Q: A phenylalanine sits on a strand near the start of the target chain, with another right beside it. They belong to a Roadblock/LC7 domain-containing protein from a Polyangiaceae bacterium, and the starting design is an 80-residue minibinder.

Target: MPQIRFFMDDAVCISLWRNVVVTDTAGLLDVNHMKTFEKAFRTVLLTHKEAVGLALLRPGTPVSSSEARAESARFIKDLGPSLVRVAMVIEDKGILATMMRSVIRGLNVVMRNSTLIILANQTEAIRSLLPNIGNVTDPAAAEKEFAQALAEMRAGFRPGAQSTGPNPPAAGG

Starting binder: QDNFKFKLSKEDKEKVRKTRRDIVKKDKEEATVNIEGVDITFTIKAGSKKKGKPKFKASAKVENERELFILRAVYDVLQE

Predicted complex (target, then binder):
Amino acid sequence: MPQIRFFMDDAVCISLWRNVVVTDTAGLLDVNHMKTFEKAFRTVLLTHKEAVGLALLRPGTPVSSSEARAESARFIKDLGPSLVRVAMVIEDKGILATMMRSVIRGLNVVMRNSTLIILANQTEAIRSLLPNIGNVTDPAAAEKEFAQALAEMRAGFRPGAQSTGPNPPAAGG
Amino acid sequence: QDNFKFKLSKEDKEKVRKTRRDIVKKDKEEATVNIEGVDITFTIKAGSKKKGKPKFKASAKVENERELFILRAVYDVLQE
Repeated sequence: MPQIRFFMDDAVCISLWRNVVVTDTAGLLDVNHMKTFEKAFRTVLLTHKEAVGLALLRPGTPVSSSEARAESARFIKDLGPSLVRVAMVIEDKGILATMMRSVIRGLNVVMRNSTLIILANQTEAIRSLLPNIGNVTDPAAAEKEFAQALAEMRAGFRPGAQSTGPNPPAAGG
Repeated sequence: QDNFKFKLSKEDKEKVRKTRRDIVKKDKEEATVNIEGVDITFTIKAGSKKKGKPKFKASAKVENERELFILRAVYDVLQE
């Protein structure tokens, strides 16, 4: 099944590929974004036993609001074992990256789990998720397919492109 | 691009609700309904009839984006 665009606004693009929810974030995430992330995971779970996430945080992405972080902790705990792992890649190299790592580690402490993991780059994140994507017949082919789907998703998300107005308030767009 | 959403017609919503009611009334374990060309099977969770509020699962063979979002929309109605 090819990748499916689930949601896109100026801050984030959410796509589905197999049992993976991919988020490509470039702006401030709020509570409604986290509710949309939950909907994406629950949509994947309609057709898969388990879901995983790949979260890419583009350079300059601000730390999400405290309300959004609380909402993410809530839905991750609610999904429980159905959400096996969210591999996160922080592409910023500066102080934002340091702050983001601290926030993510704090979330795992609050949730008392290690669902959120931080990987150094996209390739390592993809590889970390391969055991959980359900096709073990040819892992090298699956890695290549995942990388290709991800490249297509990212090419289609160009935040800061000209726009005549904002997306609808609750869902973005 | 904006949010992808699929909105069921009132007719399709009622078709889902009727199928759900029929499973309970006729003491079935499952039934299949066709919504917008997608065959969706509703399955009642074991034991939930006796609790007074039956719980349901929905499944379908999904091959594309449209079919996935139809299943999602139907599932939301089924859980009402």

How do the two meet?

A: The structures here are models, so every effect on binding is a prediction too. The binder's second helix lies across the site. Its F69 rests against that phenylalanine, target F6, and against target I4, which E65 also touches. Binder L68 meets target T43, while L71, R72 and Y75 gather around target L46. From the binder's loops, N3 reaches target F7 and V62 reaches target T47.

Q: Taking that design as the parent, what do the mutations D2E, E63K and L68E do together?

A: The variant scores far below the parent, with no reliable placement on the target. Binder D2 and E63 only graze target M8 and M1 in the parent, whereas L68 sits against target T43. Putting a charge into that nonpolar contact is a plausible cause, though the mutations are not separated.

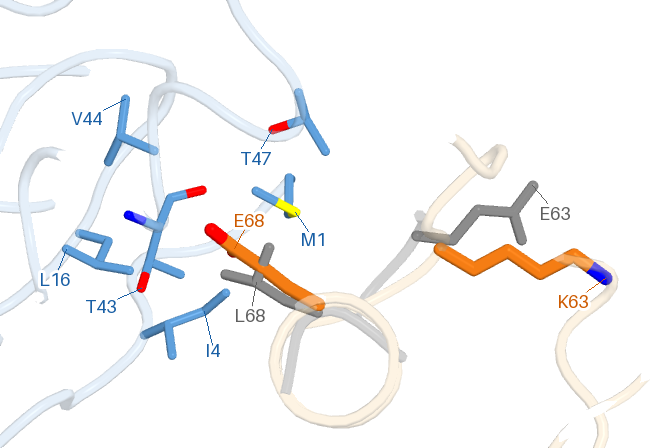
L68E and E63K near target M1, T43 and T47, with old side chains gray, new ones orange and target residues blue. Throughout, dashed lines are the polar contacts of just the one model drawn; some don't hold up in repeat predictions, and the text doesn't count them.

Q: What about F4N, F69I and L71H?

A: Computed binding goes far down, and the binder's position becomes uncertain. In the parent, F69 covers target I4 and F6, L71 leans on target L46, and F4 brushes target R5 and F6. Removing aromatic rings while making the leucine polar may weaken both the strand and helix contacts.

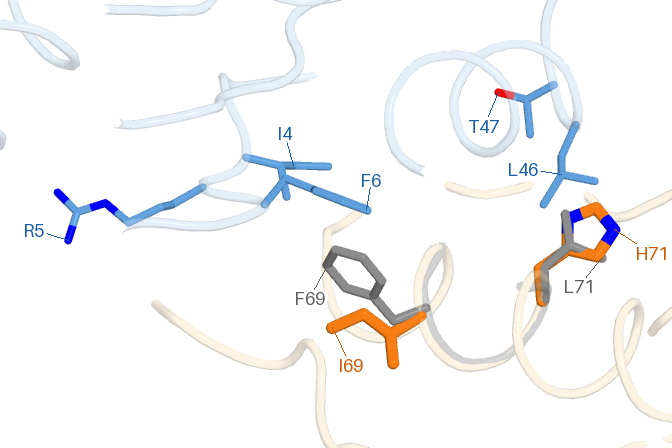
L71H and F69I with target I4, F6 and L46.

Q: And F4Y, V62M, E65I and R72Y?

A: This variant is predicted to bind far worse and finds no dependable pose. It alters the binder's contacts with target T47 and I4, and replaces R72, which touches target K39 and L46 and hydrogen-bonds to T43. The bulkier shapes may fit poorly, but none can be singled out.

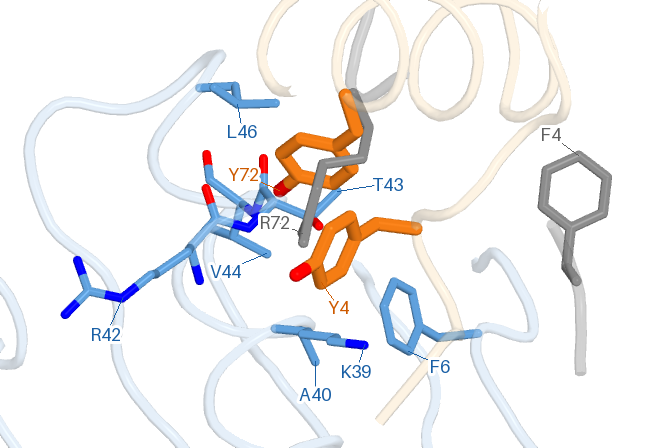
R72Y and F4Y with target F6, K39, T43 and L46.

Q: How do K5H, V62M, E65S and F69I fare?

A: They score far below the parent, again without a trustworthy arrangement. Binder K5 has no lasting target contact to lose, but the others sit against target T47, I4 and F6. V62M and F69I each recur from an earlier losing variant, which casts suspicion without isolating either.

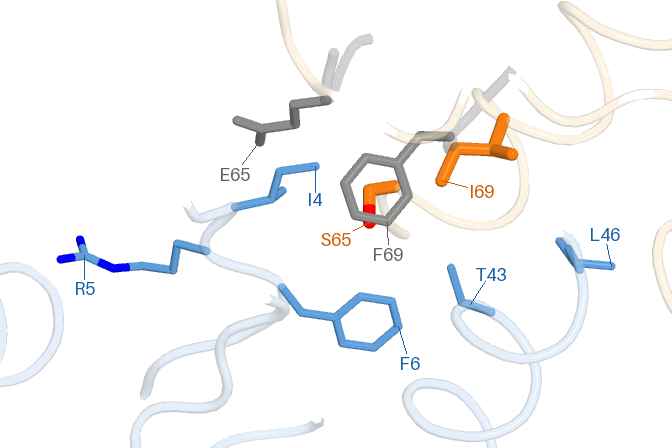
F69I and E65S beside target I4, F6 and T43.

Q: What happens with N3F, E65G and R72K?

A: Computed binding goes up, and this variant becomes the parent. Binder F3 meets target F7 as the asparagine did, now offering an aromatic ring. G65 only skims target I4, and K72 keeps target L46 while giving up K39 and the hydrogen bond to T43. That bond is evidently dispensable here, although the gain belongs to the mutations as a group.

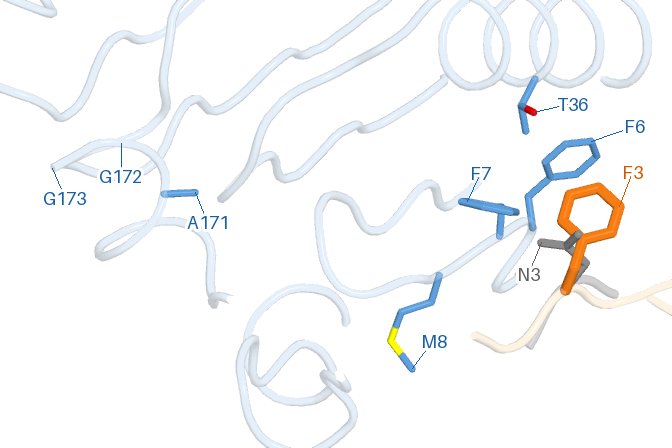
N3F among target F6, F7 and M8.

Q: What does D2N do alone?

A: It scores level with the parent and is not kept. The aspartate grazes target F7 and M8, and the asparagine grazes target F6 and F7. With such light contact, the charge seems to matter little.

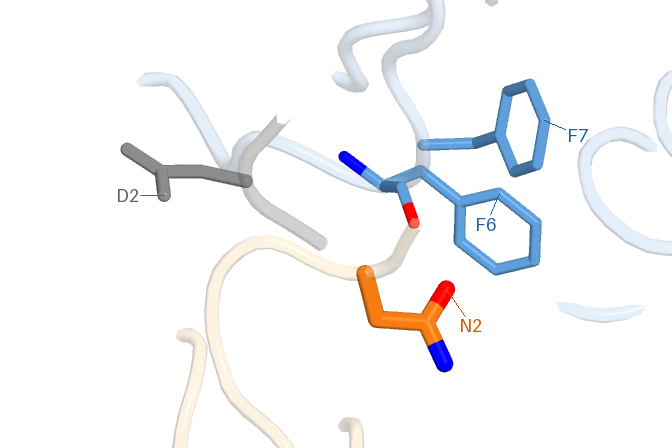
D2N next to target F6 and F7.

Q: And Q1S, F4P and K72R?

A: The variant is predicted to bind far worse, with no settled pose. In the parent, Q1 lies against target D9, F4 against target F6, and K72 against target L46. The starting design accommodates R72, so suspicion leans toward the binder's N-terminal loop, where proline would remove a ring and restrict the backbone.

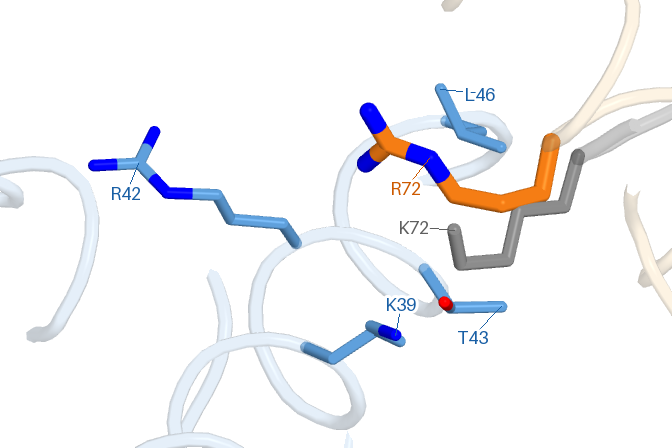
K72R with target K39, T43 and L46.

Q: What comes of E63D, G65E, R66Y and F69L?

A: Computed binding drops a long way, and the placement is unreliable. Binder E63, G65 and R66 have little or no target contact in the parent, while F69 spans target I4 and F6. Every variant that replaces this ring loses heavily, suggesting that an aliphatic side chain cannot fill its place, though other mutations always accompany it.

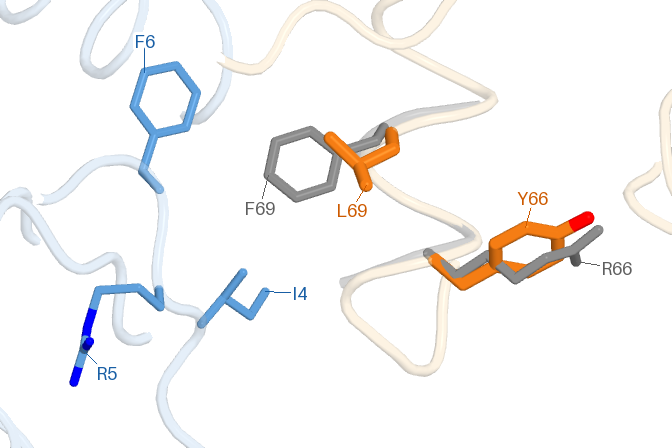
R66Y and F69L near target I4, R5 and F6.

Q: What about F4G by itself?

A: It scores below the parent. Binder F4 rests on target F6, whereas glycine makes no persistent contact. The ring probably contributes directly, and glycine may also loosen the loop.

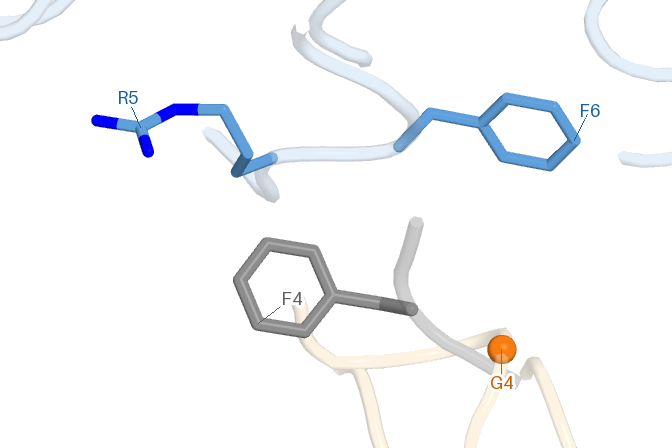
F4G beside target R5 and F6.

Q: And A58P?

A: Computed binding stays about the same, so the parent stands. This alanine, on the binder's third strand, just brushes target L46, and proline loses that touch. The contact appears to be worth little.

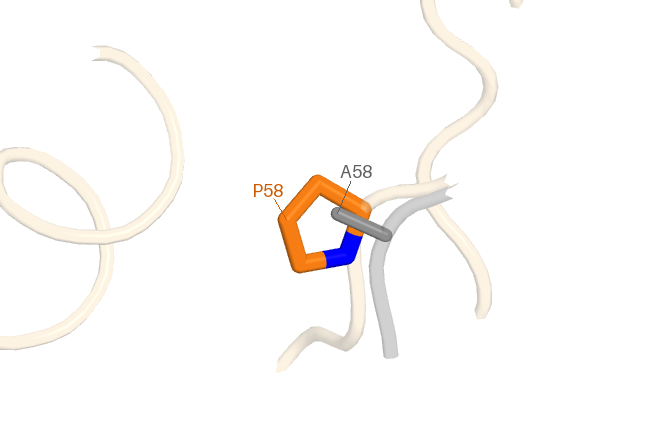
A58P, with no target residue close enough to be drawn.

Q: How does F3Y compare?

A: It is predicted to bind about as well and is not adopted. Binder F3 sits against target F7, while the tyrosine only skims target R5 and F6. The contacts do not explain why that loss costs nothing evident.

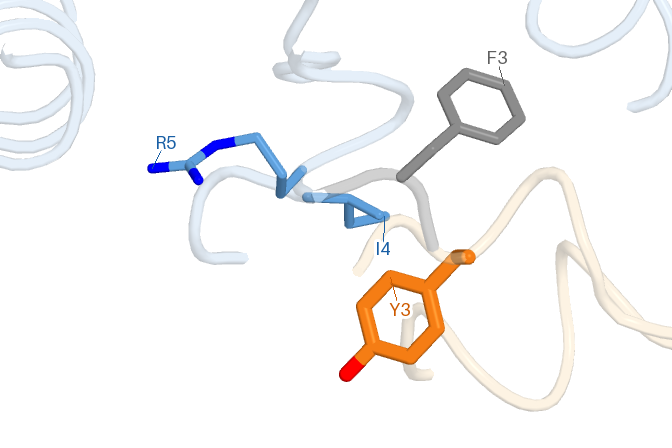
F3Y near target I4 and R5.

Q: What do D2Y, F6V, I44L and K72A do?

A: The variant scores above the parent and replaces it. Where aspartate hardly reached the target, binder Y2 lies against target F6, F7 and T36. Binder F3 gains a backbone hydrogen bond with target F6, as in strand pairing, and binder F4 now meets target I4.

Binder positions 6 and 44 have no steady target contact before or after, and A72 only grazes target T43 and L46. The tyrosine's broad surface is an appealing explanation, but it is never tested alone.

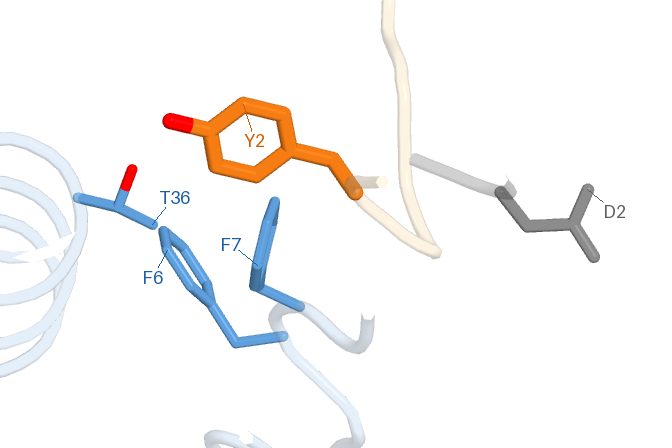
D2Y with target F6, F7 and T36.

Q: What about Q1N, F3N and G65E?

A: Computed binding is essentially unchanged, and the parent stays. Binder N1 touches target D9 in place of Q1's backbone bond to target M8. N3 keeps target F7 but loses F3's contacts with target R5 and M8 and its backbone bond to target F6. E65 leans on target I4.

Meanwhile, binder Y2 and F4 take over the backbone bonds to target M8 and F6. Y2 also trades target T36 for R5, and F4 leaves target I4. The loop seems to compensate by shifting along the target strand.

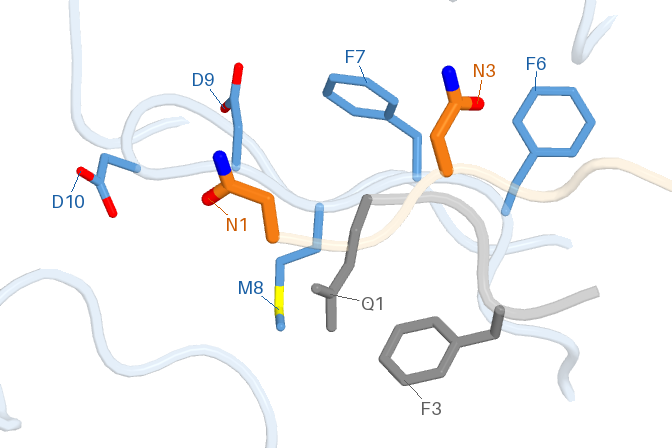
Q1N and F3N along target F6, F7, M8 and D9.

Q: And F3N and G65E with F4P?

A: That combination is predicted to bind worse. Neither N3 nor P4 holds a steady target contact, and binder Y2 loses target F7 and T36, although E65 reaches target I4. Proline lacks a backbone NH to donate, so it may block the rearranged pairing of the previous variant. That one also carries Q1N, however, so the comparison is imperfect.

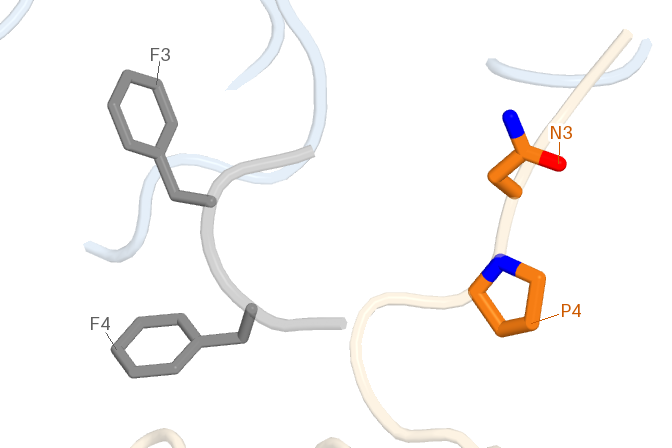
F3N and F4P, with no target residue close enough to be drawn.

Q: What is the effect of Y75D?

A: Computed binding goes up, and this mutation is carried forward. Aspartate touches target L46 just as tyrosine does, and the contacts change elsewhere. Binder F3 and F4 settle against target F6, and F4 also reaches target K39. Y2 lets go of target F6 and T36, and F3 of target M8.

The smaller side chain may let the binder seat differently, and its negative charge may suit a target helix bearing K39 and R42. The contacts establish neither explanation.

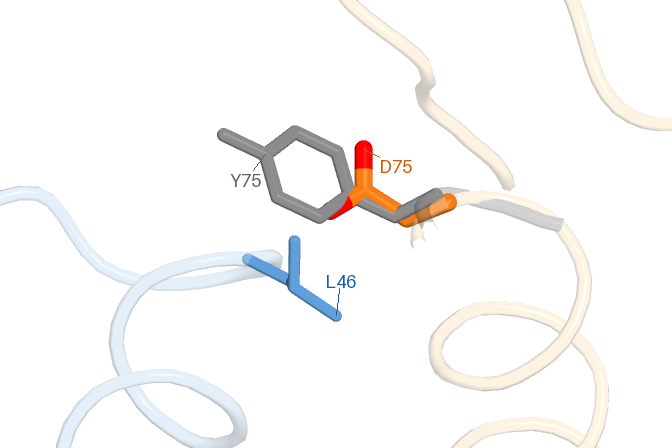
Y75D beside target L46.

Q: What does G65E do alone?

A: It scores below the parent. Glutamate makes fuller contact with target I4 than glycine does, so more contact is not automatically better. A charged group may be unwelcome beside that nonpolar side chain, though the cost seems to depend on context, since it is absorbed alongside Q1N and F3N.

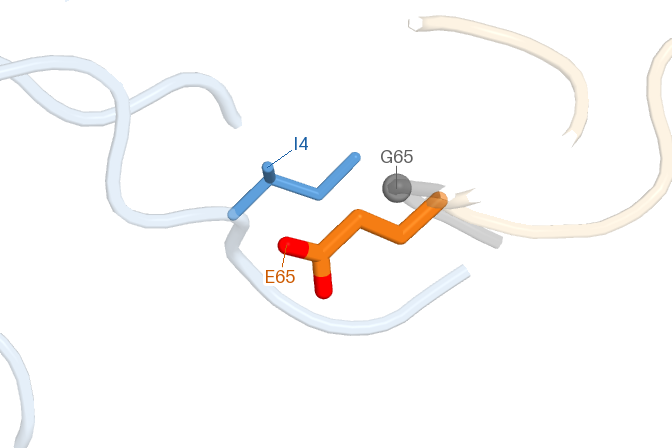
G65E next to target I4.

Q: And L71N?

A: The variant is predicted to bind far worse, with no credible pose. In the parent, binder L71 rests against target L46, leucine on leucine. A shorter, polar asparagine would cover that surface poorly. This single mutation points to an important hydrophobic contact, consistent with the earlier loss involving L71H.

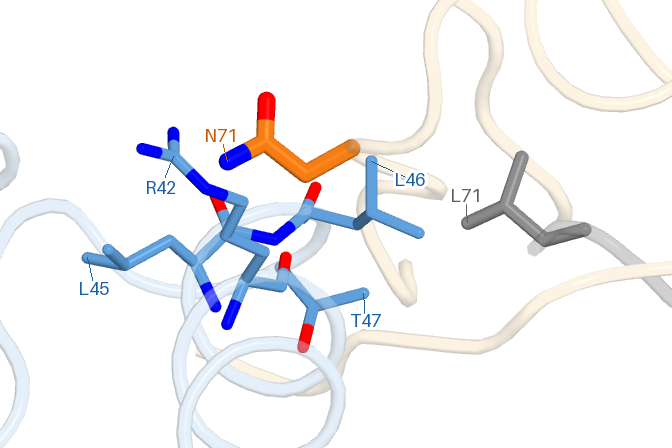
L71N with target R42, L45, L46 and T47.

Q: Which design comes out best overall?

A: The one made by adding Y75D. It scores far above the start, has a confidently predicted interface, and carries D2Y, N3F, F6V, I44L, E65G, R72A and Y75D.

Final binder: QYFFKVKLSKEDKEKVRKTRRDIVKKDKEEATVNIEGVDITFTLKAGSKKKGKPKFKASAKVENGRELFILAAVDDVLQE

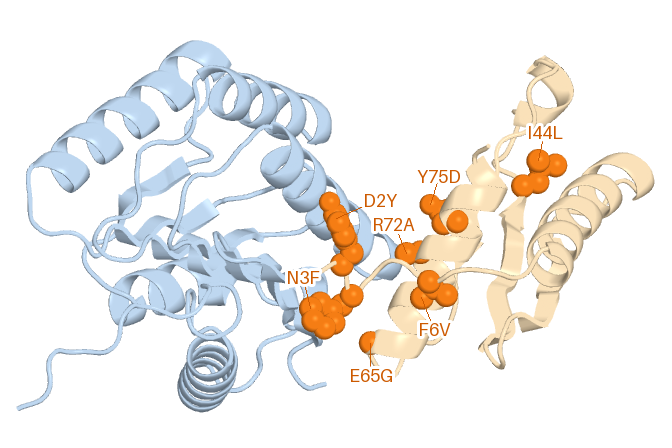
The whole final complex, with the target pale blue, the binder pale orange and side chains that differ from the start as orange spheres.

Q: What does this target want from a binder?

A: The predictions favor covering both its N-terminal strand and the nearby helix. Along the strand, binder Q1 and F3 make backbone hydrogen bonds with target M8 and F6, while aromatic side chains at binder positions 2 to 4 cover target F6 and F7. Position 3 tolerates some change, but the ring at position 4 is worth keeping.

On the helix, the clearest preference is for hydrophobic L71 against target L46. The models also retain binder L68 on target T43, V62 on target T47, and F69 across target I4 and F6, though the evidence for these comes from combined mutations. Aspartate is favored over tyrosine at binder position 75, and binder D76 forms a salt bridge with target K39. Position 72 can be as small as alanine, and glycine is preferred to glutamate at 65.

The predictions argue against a polar residue at binder position 71, glycine or proline at 4, and, less conclusively, a charge at 68 or losing the ring at 69.